# Worked Problems in Binder Design: A Nanobody against a Halobacteriovorax Pseudoazurin

The target is an exported pseudoazurin from an unclassified Halobacteriovorax, and the binder is a nanobody. Each chain is numbered sequentially from its first residue as shown.

Target sequence: MFFEPSYLQINKGDTVTFKPMESFAHQPQSIFSPDGERKWQAEKGKSITVKFEKEGIHIYNCKFHFVMGMAGIIQVGKATNFEQAKNFIKTYQTKVAMRKERLIKNLNQVKN

Starting binder sequence: EVQLVESGGGLVQAGGSLRLSCVASGITVGDSALAWYRQPPGNERDWVATISRRIEAYADSVKGRFTVSRDNAKNTLYLQMNSLEPEDTATYYCWDYKHDIWGQGTLVTVSS

The two are predicted to dock like this:
Amino acid sequence: MFFEPSYLQINKGDTVTFKPMESFAHQPQSIFSPDGERKWQAEKGKSITVKFEKEGIHIYNCKFHFVMGMAGIIQVGKATNFEQAKNFIKTYQTKVAMRKERLIKNLNQVKN
Amino acid sequence: EVQLVESGGGLVQAGGSLRLSCVASGITVGDSALAWYRQPPGNERDWVATISRRIEAYADSVKGRFTVSRDNAKNTLYLQMNSLEPEDTATYYCWDYKHDIWGQGTLVTVSS
């Protein structure tokens, strides 16, 4: 019950559809993004298609499952905000009950 | 051992359609995160599309024309390519995120 791939590298202008889980509580949402990128949130139990216009690291989770480590990273082009993303993840990890290391391991896959 | 074998490439006229297949062994396609990449002649590999249980994503250059899909009974990943253009000429590869395994590729040539 995870986002896979939990690290996805794309380019500016590319789109990603986040598909619903079998759970009624599933709700993908952005929790960190480059400056100027709009936050997004799927309707509960529905898919959302997002076009990524800003370069950098974007982080998303499930609104209802994040304490279980259900989060992912999308790198759009160059990782222009890598240090800010790293700082965000350090704080975010304190809110996660299970699989705390998953998101930082995903950040270590980032290419510059 | 994980193996991926692409097929379905060939010569096609601009505006035409072609379906590529990637037959997998050593993984279950329906439970895997898989991608299509392409390498135009003399260029680097470019990401085309990704599919998993939770994500479906497309490069902007192919969105609306290409569709990625899976047939779990045949353990096969597909790429349906419609409205082909000469710029789509490339060797197409499937790739497994978890194991970092590539297929050998299948050549698509789009003539004007």

Nothing described here has been made or tested in a laboratory: the structures are computed, and every effect on binding is a prediction.

## S52D/Y97M

Problem. The starting sequence is the first working design. Its Ser52, in CDR2, uses its side chain to hydrogen-bond the backbone of the target's Glu4, while its own backbone hydrogen-bonds Lys19. Tyr97, in CDR3, packs against the target's Pro5 and Leu8. The variant makes both S52D and Y97M. Gain, loss or no change in predicted binding relative to the working design?

Solution. Loss, and a large one by prediction. The model finds no trustworthy placement for this variant, so there are no new contacts to read. One likely strain is that Asp52 brings a negative charge towards the target's Glu4, but the two edits arrive together and the blame cannot be divided. The starting sequence remains the working design.

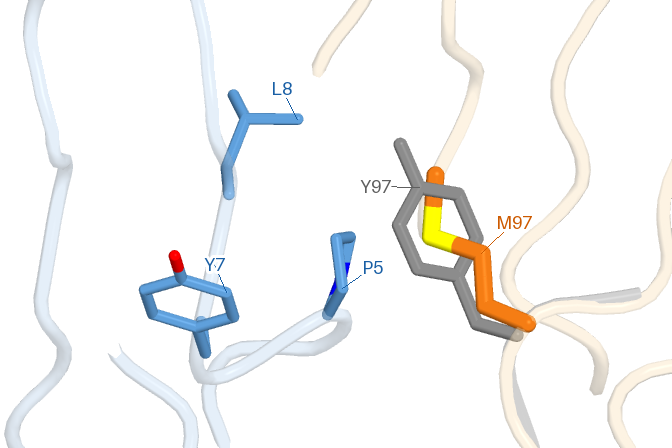
Close-up of Y97M laid onto the earlier design's pose, with the old side chain in gray, the new one in orange and the target's Pro5, Tyr7 and Leu8 in blue. The close-ups each come from a single predicted structure, whose polar contacts are dashed; only those that persist from model to model count as bonds in the text.

## R54W/A59Y

Problem. Arg54, in CDR2, packs against the target's Phe3 and Met21 and pairs backbone to backbone with Lys19. Ala59, at the end of the same loop, only grazes Asp14. The variant makes R54W and A59Y. True or false: compared with the working design, these edits change predicted binding very little.

Solution. False; predicted binding improves, and this variant becomes the working design. Trp54 keeps the backbone pairing with Lys19 and now covers Met1, Phe2, Phe3, Glu4, Met21, His26 and Met70 of the target, with a side-chain hydrogen bond to the backbone of Phe2. Tyr59 merely skims Asn11 and Asp14. A broad aromatic side chain probably suits this greasy patch better than a charged one, though the pair alone does not prove which edit helps.

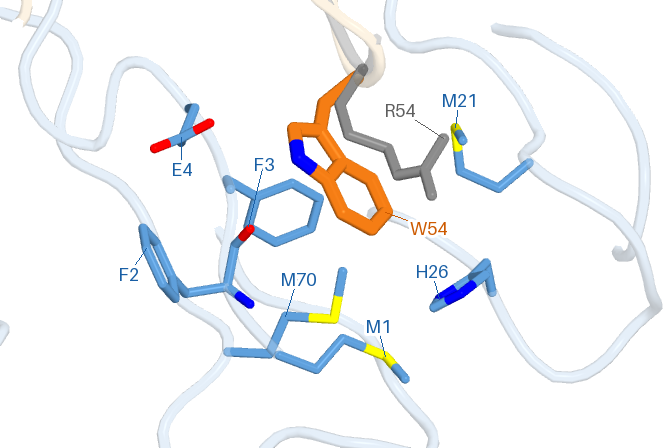
Close-up of R54W with the target's Met1, Phe2, Phe3, Glu4, Met21, His26 and Met70.

## W54M

Problem. The new Trp54 spreads over the target's Phe2, Phe3, Met21 and their neighbors, and its side chain hydrogen-bonds the backbone of Phe2. The edit W54M swaps the rings for a slim, flexible, still apolar chain. Should one expect it to boost binding over the working design?

Solution. No; the prediction is essentially no change, and Trp54 stays. Met54 still reaches Phe3, Met21, His26 and Met70 and keeps the backbone pairing with Lys19, but it loses the bond to Phe2, and nearby Ile55 no longer touches the target's Pro5 and Val16. The likely reason for the tie is that Met remains hydrophobic, as this patch seems to prefer.

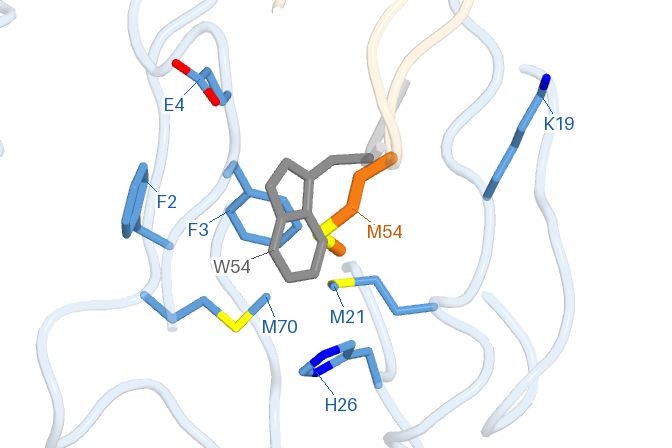
Close-up of W54M with the target's Phe2, Phe3, Glu4, Lys19, Met21, His26 and Met70.

## I51L

Problem. Ile51 lies in CDR2 just before Ser52 and has only a marginal contact with the target's Lys19. The edit I51L moves a branch point along a side chain of the same size and greasiness. Would this variant hurt the binder's predicted grip on the target, relative to the working design?

Solution. No, it is predicted to improve it, and Leu51 is carried forward. The direct contact is as marginal as before, so the interface does not explain the gain. A small change in how the side chain packs within the binder could be responsible, but that is a guess.

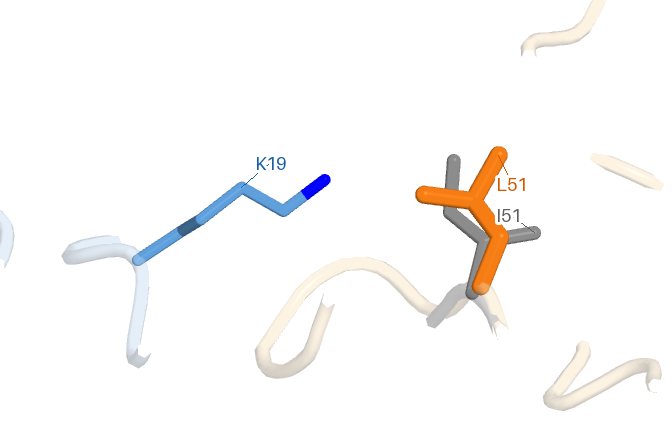
Close-up of I51L with the target's Lys19.

## S52H/W54N

Problem. Two CDR2 positions change together. Ser52 bonds the backbone of the target's Glu4 through its side chain and Lys19 through its backbone; Trp54 covers the patch around Phe2, Phe3 and Met21. The variant makes S52H and W54N. Is it predicted to bind the target more strongly than the working design?

Solution. No, it is predicted to bind far more weakly, and the working design stands. No reliable complex emerges from the model. Asn54 is small and polar where Trp54 was large and mostly apolar, a plausible source of trouble, but His52 changes at the same time and may matter as much.

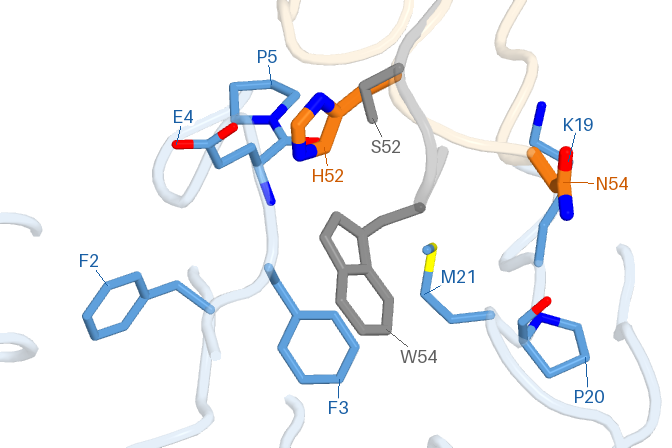
Close-up of S52H and W54N laid onto the earlier design's pose, with the target's Phe2, Phe3, Glu4, Pro5, Lys19, Pro20 and Met21.

## W54F/Y58N

Problem. Trp54 is now paired with Tyr58, a CDR2 residue whose backbone bonds that of the target's Thr15. The variant makes W54F and Y58N. How would these edits affect the working design's predicted recognition of the target?

Solution. Recognition suffers, by a plain margin in the prediction, and neither edit is kept. Phe54 touches only Phe3 and Met21, though its backbone pairing with Lys19 survives. Asn58 keeps its backbone bond to Thr15, while the binder's Arg53 loses contact with Met21. Phe's smaller ring probably covers less of the patch, but the cost of Asn58 cannot be separated from it.

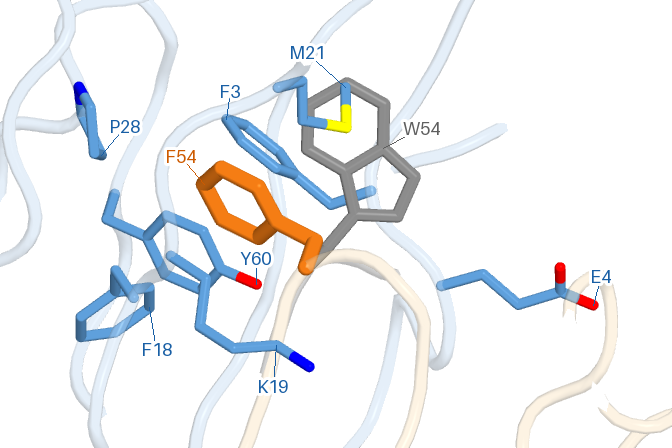
Close-up of W54F with the target's Phe3, Glu4, Phe18, Lys19, Met21, Pro28 and Tyr60.

## Y97H

Problem. In the working design, Tyr97 of CDR3 packs against the target's Pro5. The edit Y97H replaces it with a smaller, more polar ring. Gain, loss or no change in predicted binding?

Solution. Loss, and a large one as modelled; Tyr97 stays. His97 still rests on Pro5, while Arg53 of the binder lets go of the target's Met21. The surviving contact does not account for so big a drop. His may simply be too small or too polar to do Tyr's job here.

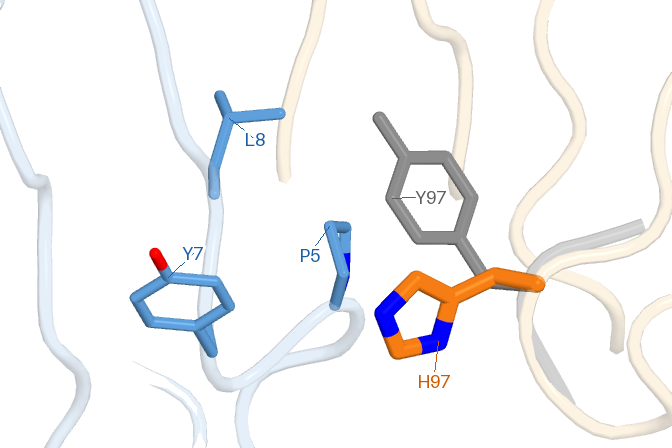
Close-up of Y97H with the target's Pro5, Tyr7 and Leu8.

## I55V/E56Q

Problem. Ile55, in CDR2, packs against the target's Val16 and Phe18. Next to it, Glu56 pairs backbone to backbone with Thr17. The variant makes I55V, which trims one carbon, and E56Q, which removes a negative charge. True or false: compared with the working design, predicted binding changes very little.

Solution. False; it is predicted to deteriorate badly, and the working design is unchanged. The model offers no dependable pose. Val55 has less greasy surface for Val16 and Phe18, which may contribute, but nothing here isolates it from E56Q, and the size of the loss is surprising for two such modest swaps.

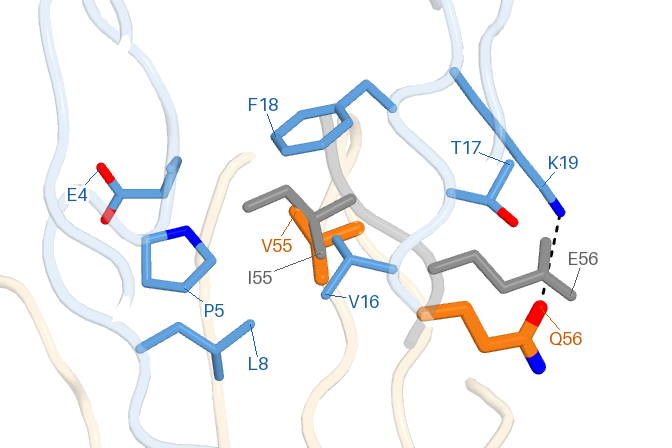
Close-up of I55V and E56Q with the target's Glu4, Pro5, Leu8, Val16, Thr17, Phe18 and Lys19.

## Y59F/Y97F

Problem. Both edits remove a hydroxyl and keep the ring. Tyr59, at the end of CDR2, skims the target's Asn11 and Asp14; Tyr97, in CDR3, packs against Pro5. The variant makes Y59F and Y97F. Should one expect it to boost binding over the working design?

Solution. No, expect a steep predicted decline; both tyrosines stay for now. Phe59 makes the same marginal contacts, and Phe97 even adds Leu8 to Pro5, so the contacts do not explain the loss. A lost hydroxyl may matter, perhaps at position 97, but no hydrogen bond is seen there to confirm it.

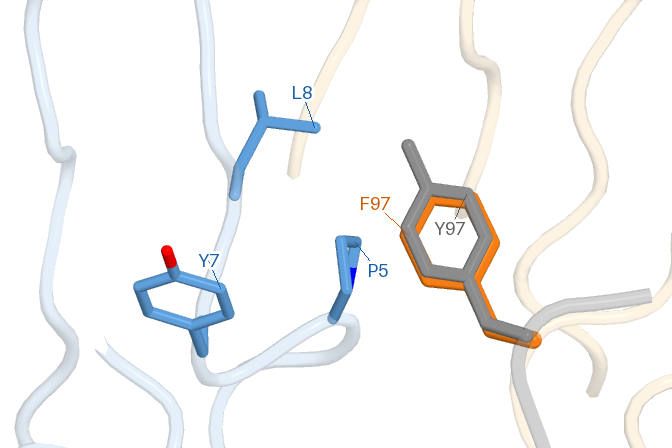
Close-up of Y97F with the target's Pro5, Tyr7 and Leu8.

## W54F/E56I

Problem. Phe at position 54 returns with a different partner. Trp54 covers the Phe2, Phe3 and Met21 patch, and Glu56 bonds the target's Thr17 through its backbone. The variant makes W54F and E56I. Would it hurt the working design's predicted grip on the target?

Solution. Yes, it is predicted to weaken binding greatly, so the working design holds. Phe54 again reaches only Phe3 and Met21, and Arg53 again loses Met21. Ile56 keeps the backbone bond to Thr17 and gains packing against Lys19, which does not rescue the variant. The narrower cover from Phe is a likely factor; what E56I adds is unresolved.

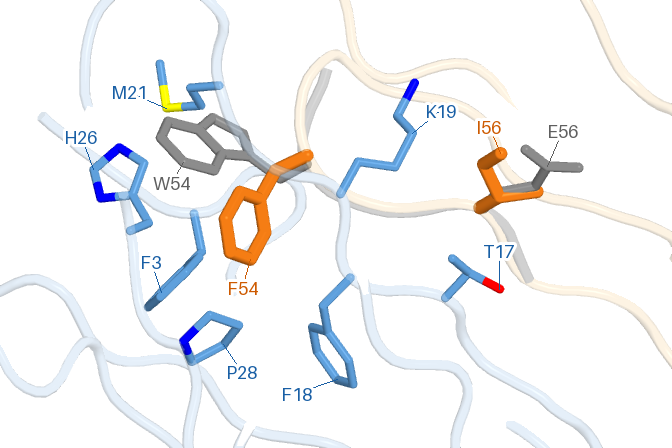
Close-up of W54F and E56I with the target's Phe3, Thr17, Phe18, Lys19, Met21, His26 and Pro28.

## S52M

Problem. Here Ser52 changes alone. Its side chain bonds the backbone of the target's Glu4, and its backbone bonds Lys19. The edit S52M installs a long apolar chain. Is the variant predicted to bind more strongly than the working design?

Solution. No, it is predicted to bind far more weakly, and Ser52 remains. The model gives no credible pose. Met cannot replace serine's side-chain hydrogen bond and is much bulkier, so the loss probably reflects a site that wants something small and polar.

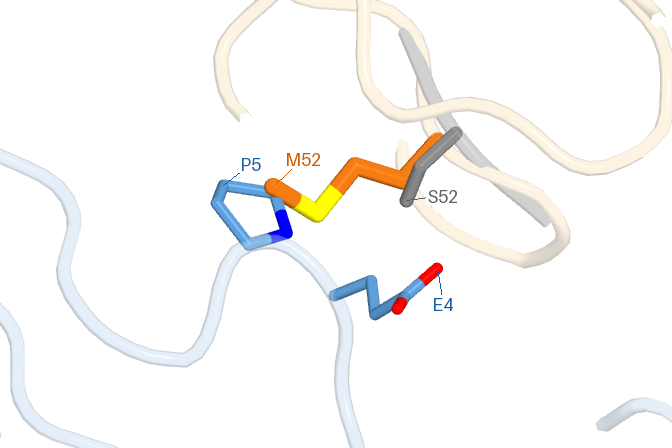
Close-up of S52M laid onto the earlier design's pose, with the target's Glu4 and Pro5.

## W54Y

Problem. Trp54 also gets a test alone. It covers a wide stretch of the target from Met1 to Glu4, plus Met21, His26 and Met70. The edit W54Y keeps an aromatic ring but a smaller one, tipped with a hydroxyl. What does it do to the working design's predicted recognition of the target?

Solution. Recognition suffers plainly in the prediction, and Trp54 is retained. Tyr54 packs against Phe2, Phe3 and Met21 and keeps the backbone pairing with Lys19, but loses the other contacts and the side-chain bond to Phe2. Less coverage is the likely reason, although Met54, which also lost contacts, held level in an earlier background.

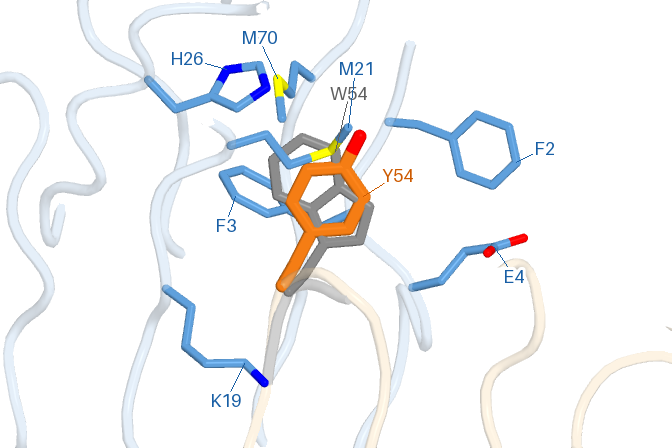
Close-up of W54Y with the target's Phe2, Phe3, Glu4, Lys19, Met21, His26 and Met70.

## R53Y/A57L

Problem. Arg53, in CDR2, packs against the target's Met21. Ala57, further along the loop, fits against Val16. The variant makes R53Y and A57L, so both sites change shape and Ala57 grows considerably. Gain, loss or no change in predicted binding against the working design?

Solution. Loss, again large in the prediction, and neither edit is adopted. No convincing complex is modelled. Leu57 may be too bulky for a spot where alanine sits directly against the target, but R53Y could equally be at fault.

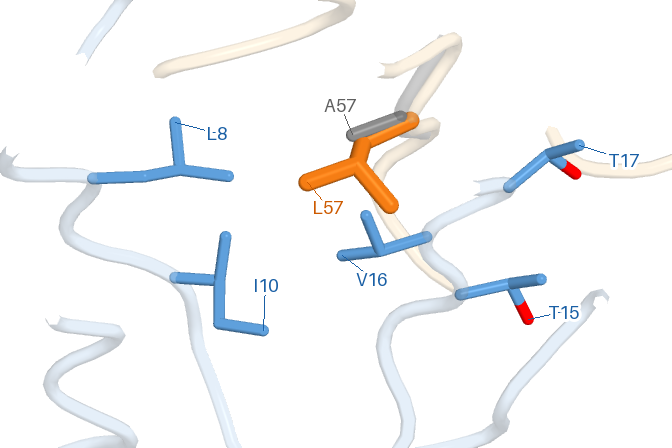
Close-up of A57L laid onto the earlier design's pose, with the target's Leu8, Ile10, Thr15, Val16 and Thr17.

## R53Q

Problem. Arg53 now changes alone, still starting from its contact with the target's Met21. The edit R53Q removes the positive charge and keeps a polar chain of moderate length. True or false: compared with the working design, predicted binding changes very little.

Solution. True; the variant is predicted to be about level, so the working design keeps Arg53. Gln53 packs against Met21 just as arginine did. The positive charge itself probably contributes little here.

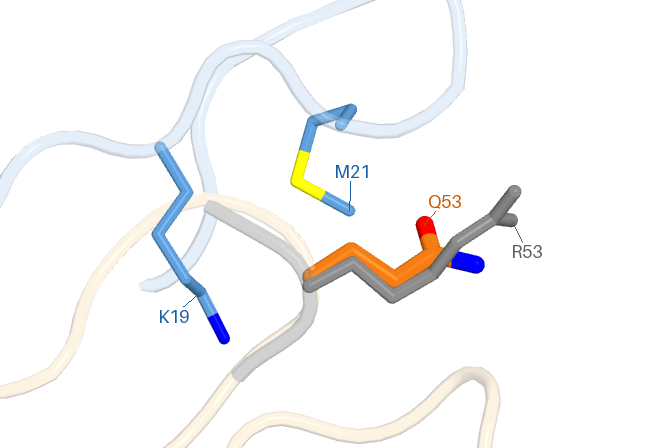
Close-up of R53Q with the target's Lys19 and Met21.

## W54R

Problem. The edit W54R restores the starting residue at position 54, but now beside Leu51 and Tyr59. Trp54 currently covers the target's Phe2, Phe3, Met21 and surrounding residues. Should one expect the variant to boost binding over the working design?

Solution. No, expect a large predicted decline; Trp54 stays. No pose can be trusted for Arg54 in this background. A charged side chain is probably a poor match for so greasy a patch, and this single edit supports the view that Trp54 matters to the working design.

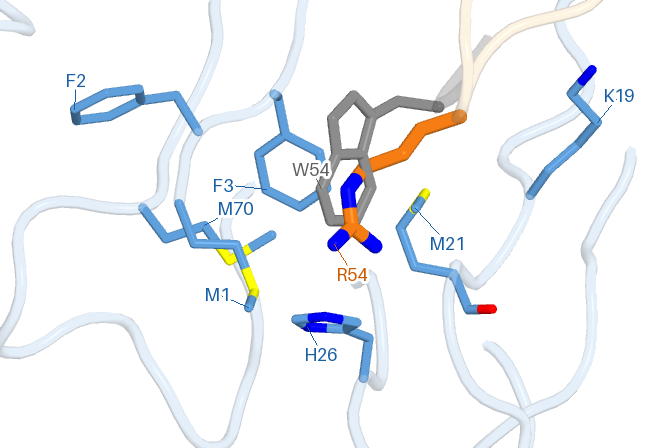
Close-up of W54R laid onto the earlier design's pose, with the target's Met1, Phe2, Phe3, Lys19, Met21, His26 and Met70.

## S52T

Problem. The gentlest change at position 52 is S52T, which keeps the hydroxyl and adds one methyl group. Ser52 still bonds the backbone of the target's Glu4 through its side chain and Lys19 through its backbone. Would the variant hurt the working design's predicted grip?

Solution. Yes, it is predicted to weaken binding severely, and Ser52 stays. Once more the model reaches no firm placement. Since threonine keeps the hydroxyl, the extra bulk is the likelier problem, which suggests there is little room to spare.

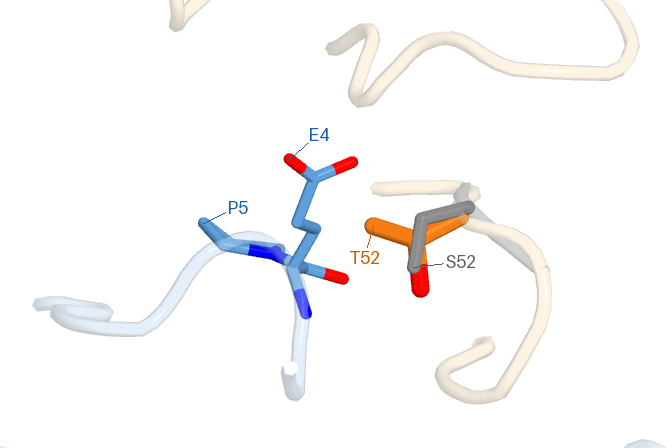
Close-up of S52T laid onto the earlier design's pose, with the target's Glu4 and Pro5.

## R53E

Problem. Arg53 packs against the target's Met21. The edit R53E reverses its charge from positive to negative. Is the variant predicted to bind the target more strongly than the working design?

Solution. No, it is predicted to bind far more weakly, so Arg53 remains. Glu53 still packs against Met21, and the only contact lost is Trp54's with Met1, too little to explain the result. Because neutral Gln53 was tolerated, the new negative charge is the likely culprit.

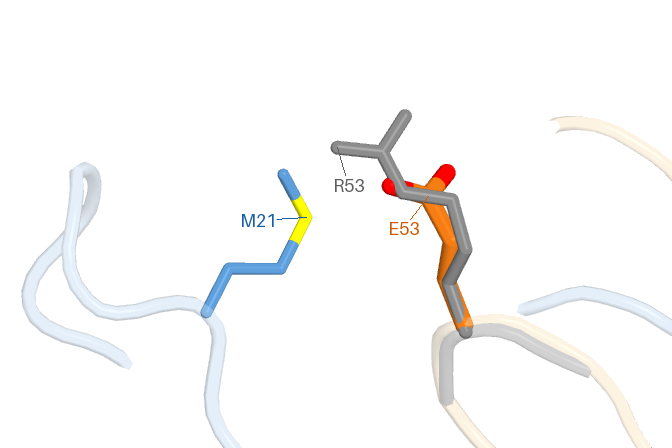
Close-up of R53E with the target's Met21.

## Y59A

Problem. Tyr59, which arrived together with Trp54, skims the target's Asn11 and Asp14 at the edge of the interface. The edit Y59A returns this position to its original alanine. How does it affect the working design's predicted recognition of the target?

Solution. Recognition improves in the prediction, and the variant becomes the working design. Ala59 only grazes Asp14, and Trp54 gives up Met1, so the gain comes without added contacts. A large side chain that earns so little at the rim may carry a cost that alanine avoids.

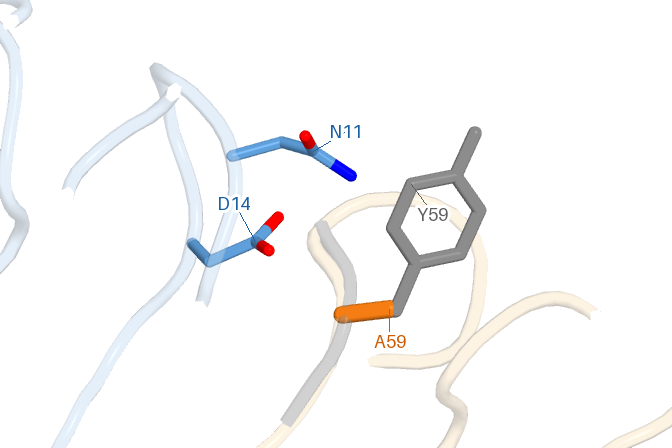
Close-up of Y59A with the target's Asn11 and Asp14.

## D31H

Problem. Asp31, in CDR1, has only a fleeting contact with the target's Glu4. The edit D31H replaces its negative charge with a ring that is mostly neutral. Gain, loss or no change in predicted binding?

Solution. No change to speak of, by prediction, and Asp31 is kept. His31 is just as peripheral to Glu4. A residue this far out probably has little influence either way.

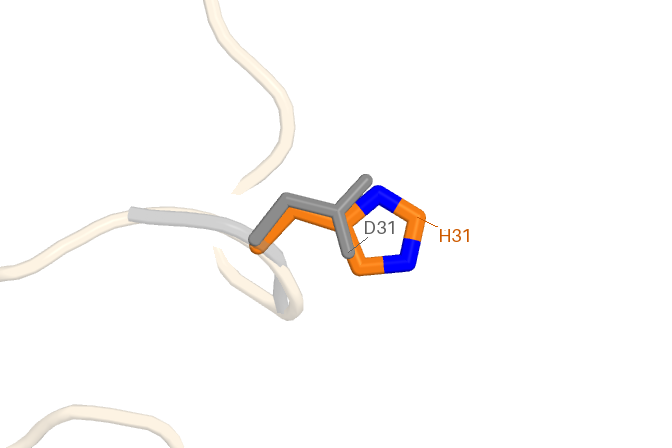
Close-up of D31H, where no target residue is close enough to be drawn.

## The Overall Best

The best design is the Y59A variant. It differs from the start by just I51L and R54W, since A59Y has been undone, and it is predicted to bind far more strongly than the starting sequence.

Final binder sequence: EVQLVESGGGLVQAGGSLRLSCVASGITVGDSALAWYRQPPGNERDWVATLSRWIEAYADSVKGRFTVSRDNAKNTLYLQMNSLEPEDTATYYCWDYKHDIWGQGTLVTVSS

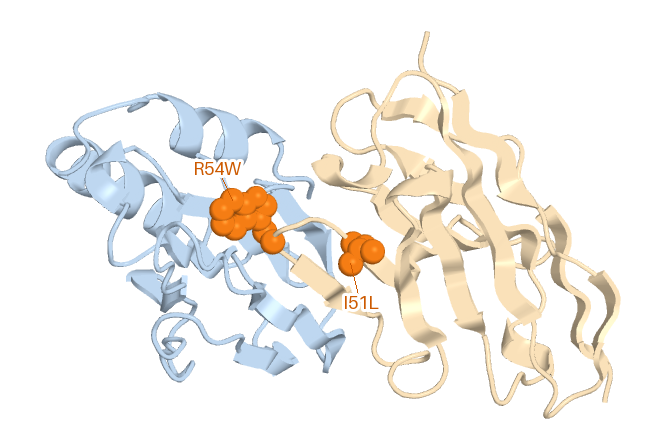
The whole final complex, with the target in pale blue, the binder in pale orange and the side chains that differ from the start as orange spheres.

## What This Target Wants from a Binder

The predictions favor a CDR2 that lies along the target's strand from Thr15 to Lys19 and reaches the greasy loop residues beside it. At position 54 they favor a large apolar side chain over Phe2, Phe3 and Met21. Trp is the safest choice; Met matched it in an earlier background, Tyr alone was weaker, and Arg alone was far weaker. Phe and Asn also lost, but only alongside other edits.

Position 52 calls for serine: small, with a hydroxyl that bonds the backbone of Glu4. Thr and Met each failed alone, and Asp and His failed in company. Position 97 favors tyrosine against Pro5. His failed alone, while the Phe and Met results are clouded by partner edits.

At position 53, Arg and Gln serve equally, and a negative charge is best avoided. Leu is favored over Ile at 51 and Ala over Tyr at 59, though contacts explain neither preference well. Position 31 seems indifferent to the one change tried.

Ile55, Glu56, Ala57 and Tyr58 line the strand through packing or backbone hydrogen bonds. They changed only in losing pairs, so the cautious course is to leave them alone without claiming that each is essential. Ala33, Trp47, Thr50, Asp60 and Lys63 also touch the target, but they were never varied, and their importance remains an open question.